# An antibody interface on a LysR family substrate-binding domain

A glutamate sits in a loop of the target, just past the end of a largely nonpolar stretch of helix. In the starting antibody Fv, a lysine and a tyrosine of the light chain (LC) meet this glutamate, while the heavy chain (HC) covers the helix. The target is a LysR family substrate-binding domain-containing protein from Bacillaceae. Every structure and effect described here is a prediction, and none rests on a binding measurement.

Target sequence: MAKYCGLEYKTLWTQPHCIILHQDHPLADRTSINISELAHDSFVMLDREEAPPGYDLLLAACSNHGFSPNLVSTALRIEAVYIMVDAEIGITILPKYLQLYAPPTLRFINIEGDDLAIDVLASWKKINKNPSLSLFIEELEMLHSLINN

Starting design: VH: EVQLQESGPSLVKPSQTLSLTCSVTGDSIEVKKLSWIRKFPGNKLEYMGYILLDTFINYHPSLKSRISITRDTSKNQYYLQLNSVTTEDTATYYCASHRSPVWGAGTTVTVSS VL: DIVLTQSPATLSVTPGDSVSLSCRASQSVSYYFHWYQQKSHESPRLLIKYASKLMSGIPSRFSGSGSGTDFTLSINSVETEDFGMYFCQQRLGQTITFGGGTKLEIK

Computed backbone of the complex, before any changes:
């Protein structure tokens, strides 16, 4: 995929984000939501220092959909963000795998499109002398597929 | 099930500090956010502020210089302090949780010489 | 600060009438808007969340509508237990505010 200074890259998988909101939110029963529908919502997020790429990606996605999110609070831990959403201070957007730690009153809703997908990459030298590298990468891809099924 | 009950003095003199307690009984672990609201004579409501866990506090801007909301998890109690009270602080004071929500029965405080 | 203006201040009706209570916000609150009822000698009770979501245990004769700046609480066929104070609340900004209230009283 990407080539740079004698390195090769392969995308192993893509990690999606989801919208997290309280079960009483007007959009709580949706199967998917376009980010532009959130223009007037209050947002709570992890502090930028905790997740700089995710924080910046969220701001960029909102900007690409025509708005700046109304950020009313940040927190240093995911658990505090969930409690803020549960207390209906705002909504959030986080990687989908983090739903394991959420209170049962929260809803996790798919985002239309791929604006907030994070690629997981493996990189190696372009001239590969280790014959096991390809097998290792195939093992990682197989494990990822099994976990997500 | 959660139950809330306010307690404290019914009469406070001007310039003193009003101190109220909200006691939580039942499933106290379910109370993560606690709010204080007051109702003035004439039926006007004012949202005074809230505390979420121990670390996030939000106060009404007009009260910010003289209000304090705290908690003691070992006693399942939340506290309101309002400094330098005037007769304009005469009201019924309520605590409320974020769930359901559950409200206390309220406690009436008169500020008078 | 977001100011909520409720009208009318008092609404006198006969049981069985249908009524509408109005609340106007000084700026848009989207749907971060709620309705409370307070009967004499009781704590406030949340009736409607997010402009139109009826809370569990609240009779279906209550309904809410509106978004942005103009909101309405409707009561279909007022019952005697419905008399009391009604307050709107907004929670969009960092300051949570209530309207001045509407008193629903028997004619």
């Amino acid at each position: 995929m990407a080539k740079y200074c004698g390195l090769e890259y392969k995308t192993l998988w893509t990690q999606p984000h989801c919208i997290i909101l309280h079960q009483d939110h007007p959009l709580a029963d949706r199967t998917s939501i376009n980010i532009s529908e959130l223009a007037h919502d209050s947002f709570v997020m992890l502090d930028r220092e905790e997740a700089p790429p995710g924080y910046d990606l969220l701001l960029a996605a909102c900007s690409n959909h025509g708005f700046s999110p109304n950020l009313v609070s940040t927190a240093l831990r995911i658990e505090a963000v969930y409690i803020m959403v549960d207390a209906e201070i705002g909504i959030t957007i986080l990687p989908k795998y983090l739903q394991l730690y959420a209170p049962p009153t929260l809803r996790f809703i798919n985002i239309e499109g791929d604006d907030l997908a994070i690629d997981v990459l493996a990189s190696w030298k372009k001239i590969n002398k280790n014959p096991s590298l390809s097998l290792f990468i195939e093992e990682l891809e197989m494990l990822h597929s099994l976990i997500n099924n | 099930e959660v139950q809330l009950q306010e307690s404290g003095p019914s009469l406070v003199k001007p310039s003193q500090t009003l101190s109220l307690t909200c006691s939580v009984t039942g499933d106290s672990i379910e109370v993560k956010k606690l709010s204080w609201i007051r109702k003035f004579p004439g039926n006007k409501l004012e949202y005074m502020g809230y505390i979420l866990l121990d670390t996030f506090i939000n106060y009404h801007p007009s009260l910010k210089s003289r209000i304090s909301i705290t908690r003691d998890t070992s006693k399942n109690q939340y506290y309101l302090q309002l400094n330098s009270v005037t007769t304009e602080d005469t009201a019924t004071y309520y605590c409320a949780s974020h769930r359901s929500p559950v409200w206390g029965a309220g406690t009436t405080v008169t500020v008078s010489s | 600060d977001i100011v909520l203006t409720q009208s009318p201040a008092t609404l006198s009706v006969t049981p069985g009438d249908s009524v509408s209570l109005s609340c106007r916000a000084s700026q848009s609150v989207s749907y971060y808007f709620h309705w409370y009822q307070q009967k004499s000698h009781e704590s406030p009770r949340l009736l409607i969340k997010y402009a139109s979501k009826l809370m569990s245990g609240i009779p279906s004769r209550f309904s809410g509508s509106g978004s942005g700046t103009d909101f309405t609480l409707s009561i279909n066929s007022v019952e005697t237990e419905d008399f009391g104070m009604y307050f709107c609340q907004q929670r969009l900004g960092q300051t949570i505010t209530f309207g001045g209230g509407t008193k629903l009283e028997i004619k």

Residues are numbered sequentially along each chain, not by an antibody scheme. Antibody residues carry the prefix HC or LC, and residues without a prefix belong to the target. Each mutant is built from and compared with the reference, the best design up to that point.

## The loops around Asp24 and Asp41

The first mutant has leucine in place of HC Phe56, arginine in place of LC Tyr50 and tyrosine in place of LC Arg91, and by the model it is far less likely to bind than the starting design. LC Tyr50, in CDR-L2, lies against Asp24, His25, Pro26 and Glu88 and hydrogen bonds to the glutamate. Arginine stays beside the first three and bonds to the backbone of Asp24, but loses Glu88 despite its complementary charge. LC Tyr31 also loses its bond to Asp41. The new leucine adds contact with Met84 and Ile89, while LC position 91 gives up a marginal touch on Ala87. The lost polar bonds may outweigh the added packing.

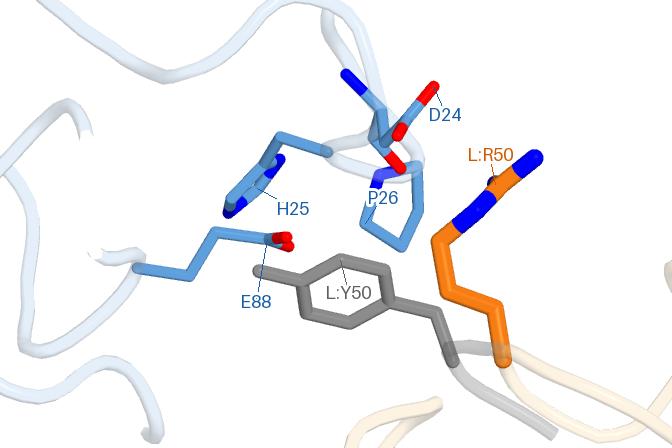
Arginine in place of LC Tyr50, with the old side chain gray, the new one orange, and target residues Asp24, His25, Pro26 and Glu88 blue. Each close-up shows one of several predicted models, with close polar atoms joined by dashes; the text goes by what most predictions agree on, which may be fewer bonds.

Phenylalanine in place of LC Tyr32, together with asparagine in place of LC Gln94, makes binding more likely by the model. In CDR-L1, the tyrosine hydrogen bonds to Asp41 and the backbone of Ser42. Phenylalanine lacks the hydroxyl and rests against His40 and Asp41, which suggests that seating the ring matters more here than those bonds. The asparagine in CDR-L3 only grazes Asn70 and Val72, and LC Arg91 gains a bond to the backbone of Glu88. Neither substitution is tested alone, and both enter the reference.

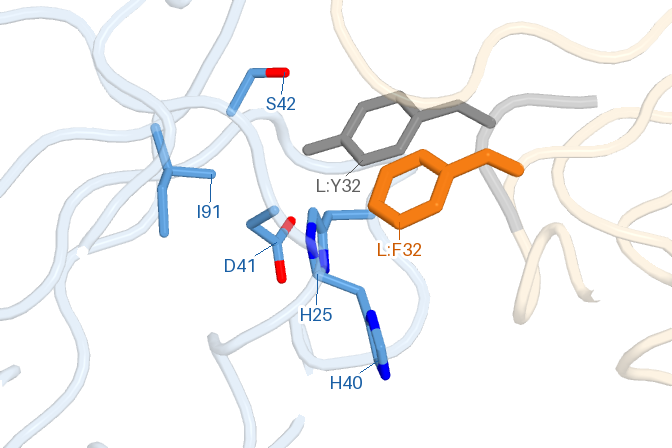
Phenylalanine in place of LC Tyr32, beside His40, Asp41 and Ser42.

With tyrosine in place of HC Phe56, methionine in place of LC Phe32 and threonine in place of LC Lys49, the model finds binding less likely. HC Phe56 now lies against Ala75, Ala80 and Met84, and tyrosine keeps these contacts while bonding to the backbone of Leu76. Methionine, however, hardly reaches His40. The short, neutral threonine cannot reproduce the framework lysine's salt bridges to Asp24 and Glu88, so the cost plausibly falls on the LC side.

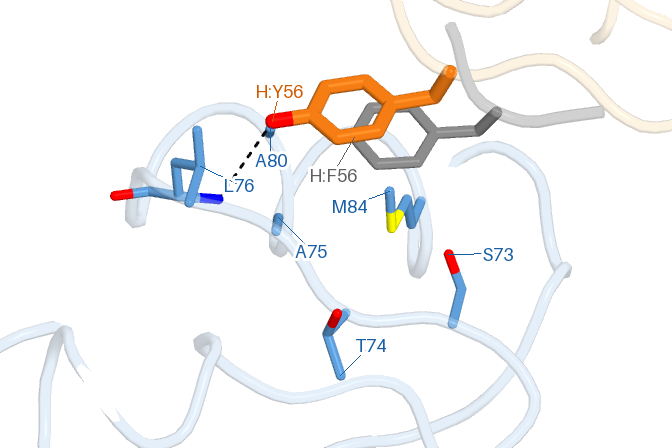
Tyrosine in place of HC Phe56, near Ala75, Leu76, Ala80 and Met84.

A mutant with arginine in place of LC Ser30 and tyrosine in place of LC Phe32 is less likely to bind, by the model. Arginine keeps the serine's contact with His40 and adds a bond to its backbone. The restored tyrosine only skims Asp41 and nearby residues, without recovering its original hydrogen bonds, and the HC loses some contact with Ala87 and Ile89. This fits a preference for a ring without a hydroxyl, although the arginine may contribute.

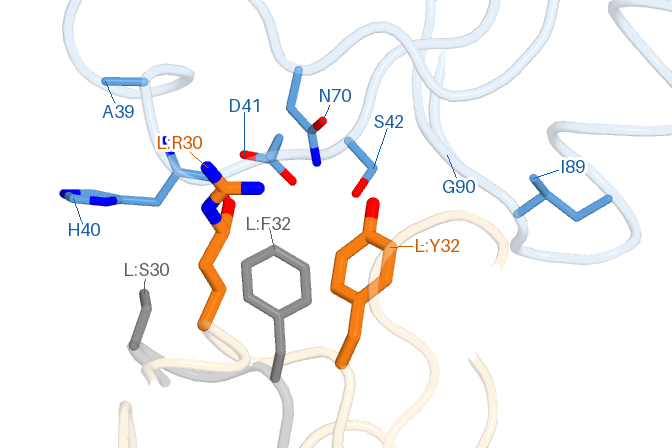
Tyrosine in place of LC Phe32 and arginine in place of LC Ser30, with His40, Asp41 and Ser42.

Arginine in place of HC Tyr50 and phenylalanine in place of LC Tyr31 leave the modelled design far less likely to bind. The arginine touches Ile89, as the tyrosine does, but brings a charge to a nonpolar side chain. At LC position 31, phenylalanine retains Pro26 and loses both the His25 contact and the hydrogen bond to Asp41. This hydroxyl may therefore be useful even though its neighbour's seems dispensable, but either substitution could explain the drop.

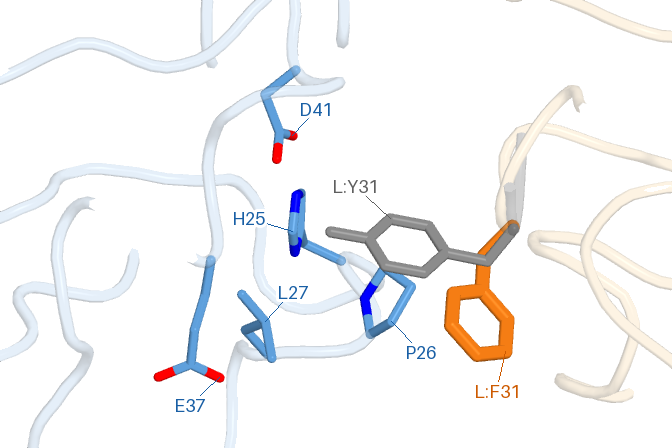
Phenylalanine in place of LC Tyr31, next to His25, Pro26 and Asp41.

## CDR-L2 and the adjoining framework

The next mutant combines leucine in place of HC Phe56, lysine in place of LC Tyr50 and methionine in place of LC Gly93, and the model rates it far less likely to bind. Lysine bonds to the backbone of Gln23 and His25 but leaves Pro26 and Glu88. Methionine reaches His40, and its backbone bonds to Ser42. The antibody shifts on the target, with the leucine moving to Ile89. As with arginine, a positive charge at LC position 50 appears a poor replacement for the phenol ring.

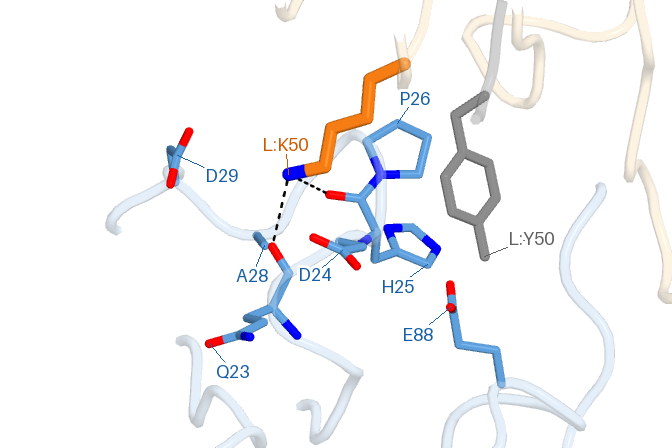
Lysine in place of LC Tyr50, among Gln23, Asp24, His25, Pro26 and Glu88.

Histidine in place of HC Phe56, paired with leucine in place of LC Tyr50, makes binding far less likely by the model. No reliable placement of the antibody emerges, so new contacts cannot explain the result. Chemically, leucine cannot supply the tyrosine's bond to Glu88, and histidine is more polar than the ring that covers Ala75, Ala80 and Met84.

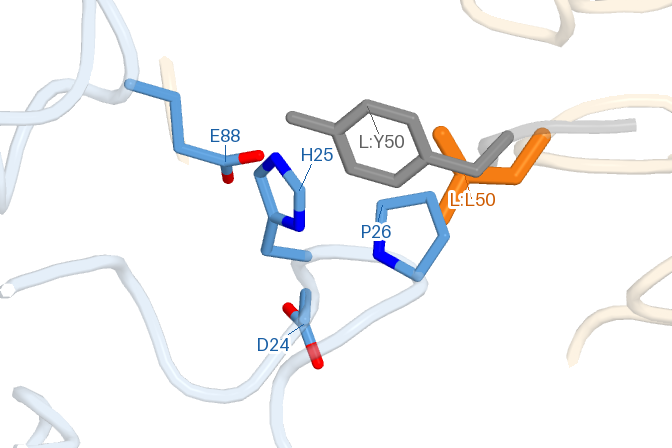
Leucine in place of LC Tyr50, shown with Asp24, His25, Pro26 and Glu88.

With leucine in place of LC Phe32, asparagine in place of LC Lys49 and leucine in place of LC Gly93, the design is predicted to be far less likely to bind. Its position on the target is again too uncertain to interpret. The substitutions remove the ring beside His40, remove the charge that pairs with Asp24 and Glu88, and add bulk to CDR-L3, and their effects cannot be separated.

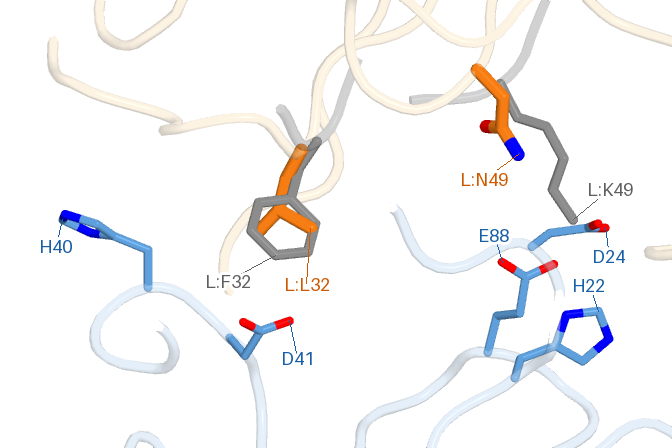
Asparagine in place of LC Lys49 and leucine in place of LC Phe32, shown with Asp24, His40, Asp41 and Glu88.

## The helix face and the His40 edge

Lysine in place of HC Leu53, tyrosine in place of HC Phe56 and glutamate in place of LC Phe32 give a mutant that is less likely to bind, by the model. In CDR-H2, the leucine covers Ala80 and Ile83 of the helix, whereas lysine only brushes Ile83, and the tyrosine finds no lasting contact. Glutamate loses the ring's hold on His40 and Asp41, perhaps repelled by the aspartate. A new salt bridge from HC Lys32 to Asp86 apparently does not compensate.

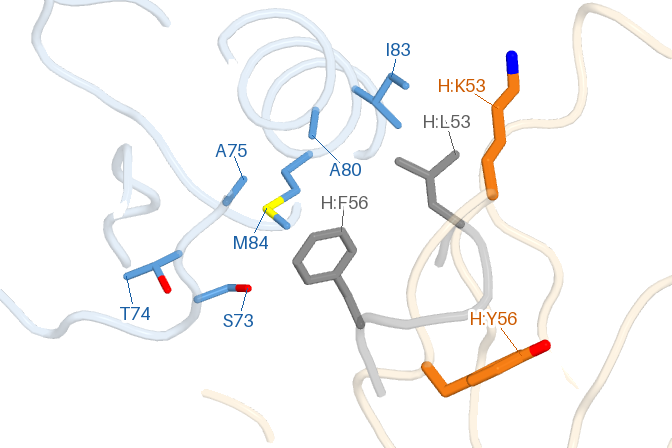
Tyrosine in place of HC Phe56 and lysine in place of HC Leu53, near Ala75, Ala80, Ile83 and Met84.

For leucine in place of HC Phe56 with alanine in place of LC Ser30, the model makes binding more likely. The leucine trades Ala75, Ala80 and Met84 for Ser73, while alanine touches His40 as serine does. Nearby, HC Thr55 gains Met84, HC Leu52 exchanges Ile89 for Ala87, and HC Lys32 leaves Ile83. These mixed changes do not clearly explain the gain. Both substitutions join the reference, and the result suggests that the earlier mutants containing this leucine suffer from their other substitutions.

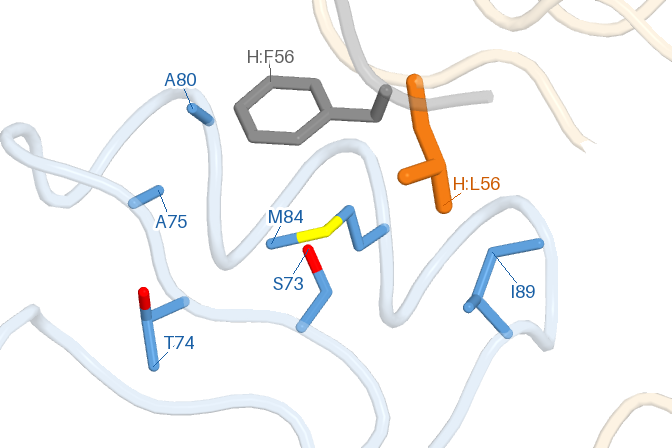
Leucine in place of HC Phe56, with Ser73, Ala75, Ala80, Met84 and Ile89.

A mutant carrying valine in place of LC Phe32 and tyrosine in place of LC Leu92 is, by the model, less likely to bind. The tyrosine reaches His40 and Asn70, where leucine only grazes the histidine. Valine makes no persistent contact, probably because it is too short to stand in for the ring. LC Tyr31 also loses its bond to Asp41.

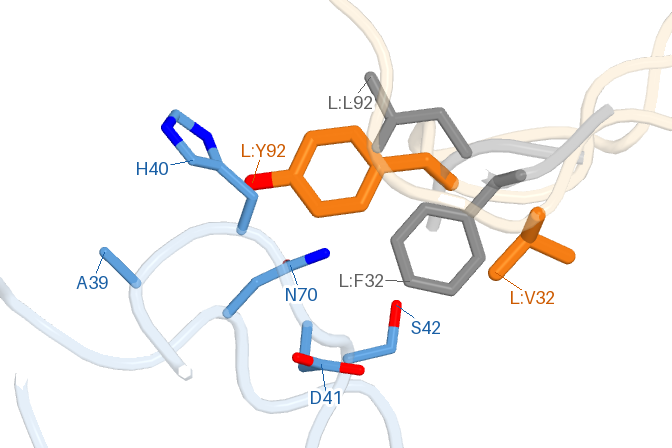
Tyrosine in place of LC Leu92 and valine in place of LC Phe32, around His40, Asp41 and Asn70.

Leucine in place of HC Thr55, valine in place of LC Ala51 and asparagine in place of LC Gly93 make the design more likely to bind, by the model. The threonine touches Met84, whereas leucine lies across Ala80 and Ile83, a good chemical match for this nonpolar face. Asparagine turns a glancing approach to Asn70 into a hydrogen bond, and valine, like alanine, has no stable contact. HC Leu56 picks up Met84, and HC Lys33 and HC His98 bond to the backbone of Ala87. Both packing and polar bonds may contribute, and all three substitutions pass into the reference.

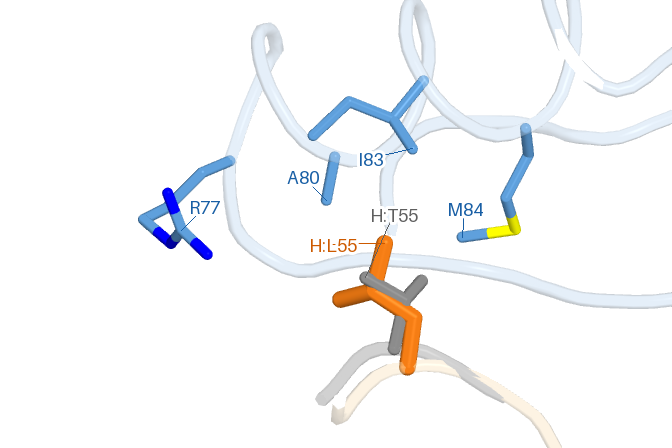
Leucine in place of HC Thr55, beside Arg77, Ala80, Ile83 and Met84.

## Around Ala87 and Glu88

With valine in place of HC Leu56 and leucine in place of LC Tyr50, predicted binding becomes far less likely. Valine preserves the contacts with Met84 and Ile89. The LC leucine keeps only Pro26, losing Asp24, His25 and the bond to Glu88, and LC Tyr31 loses its bonds to His25 and Asp41. Since the losses cluster on the LC, removal of the tyrosine is the likelier cause.

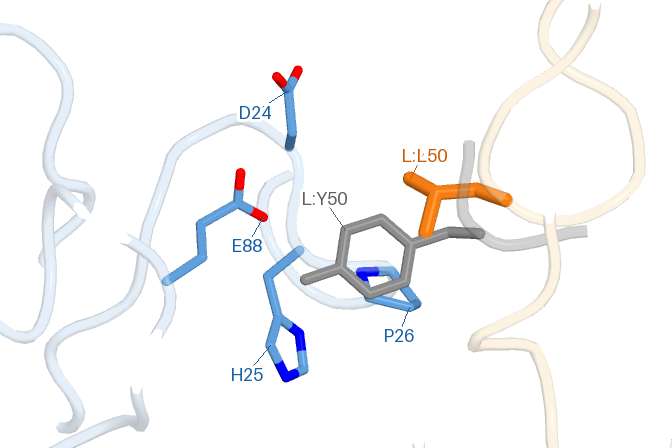
Leucine in place of LC Tyr50, facing Asp24, His25, Pro26 and Glu88.

Glycine in place of HC His98 and arginine in place of LC Phe32 yield a mutant that the model finds far less likely to bind. The histidine, in CDR-H3, touches and hydrogen bonds to both Ala87 and Glu88, and glycine keeps none of this. Arginine only skirts His40 and nearby residues. HC Lys33 also lets go of Ala87, and gains elsewhere, including a bond from HC Arg99 to His22, seem insufficient to offset these losses.

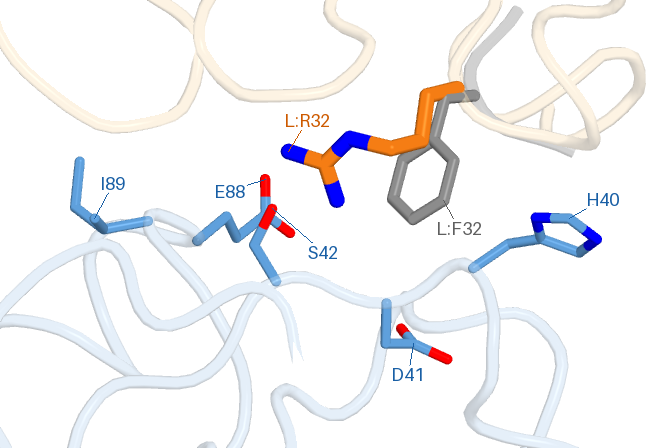
Arginine in place of LC Phe32, near His40, Asp41, Ser42, Glu88 and Ile89.

## The interface as a whole

The best design carries HC Leu55 and HC Leu56 with LC Ala30, LC Phe32, LC Val51, LC Asn93 and LC Asn94. By the model it is far more likely to bind than the starting design, and its interface is predicted with confidence.

Final design: VH: EVQLQESGPSLVKPSQTLSLTCSVTGDSIEVKKLSWIRKFPGNKLEYMGYILLDLLINYHPSLKSRISITRDTSKNQYYLQLNSVTTEDTATYYCASHRSPVWGAGTTVTVSS VL: DIVLTQSPATLSVTPGDSVSLSCRASQSVAYFFHWYQQKSHESPRLLIKYVSKLMSGIPSRFSGSGSGTDFTLSINSVETEDFGMYFCQQRLNNTITFGGGTKLEIK

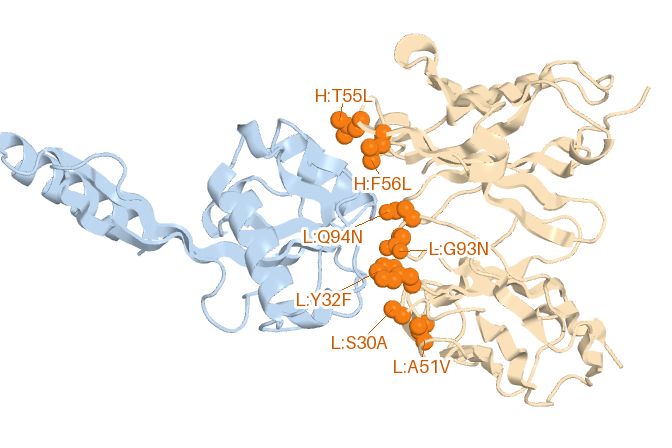
The final complex, with the target pale blue, the antibody pale orange and the side chains that differ from the start as orange spheres.

Because every mutant combines substitutions, preferences at single positions are inferences. Over Ala80, Ile83, Met84 and Ile89, the predictions favor nonpolar side chains, supplied by leucines at HC positions 52, 53, 55 and 56 and by the ring of HC Tyr50. Around Ala87 and Glu88 they favor hydrogen bond donors such as HC Lys33, HC His98 and LC Arg91, with LC Lys49 and LC Lys53 offering positive charge to Asp24. Along the target's loops they favor tyrosine at LC position 50 to bond with Glu88, tyrosine at LC position 31 to bond with Asp41, and phenylalanine at LC position 32 against His40. Asparagine at LC position 93 suits Asn70.

The predictions disfavor designs that replace LC Tyr50 with a basic or aliphatic residue, exchange LC Phe32 for any alternative tried, strip the charge from LC Lys49 or the side chain from HC His98, or bring charge into the nonpolar contacts of CDR-H2.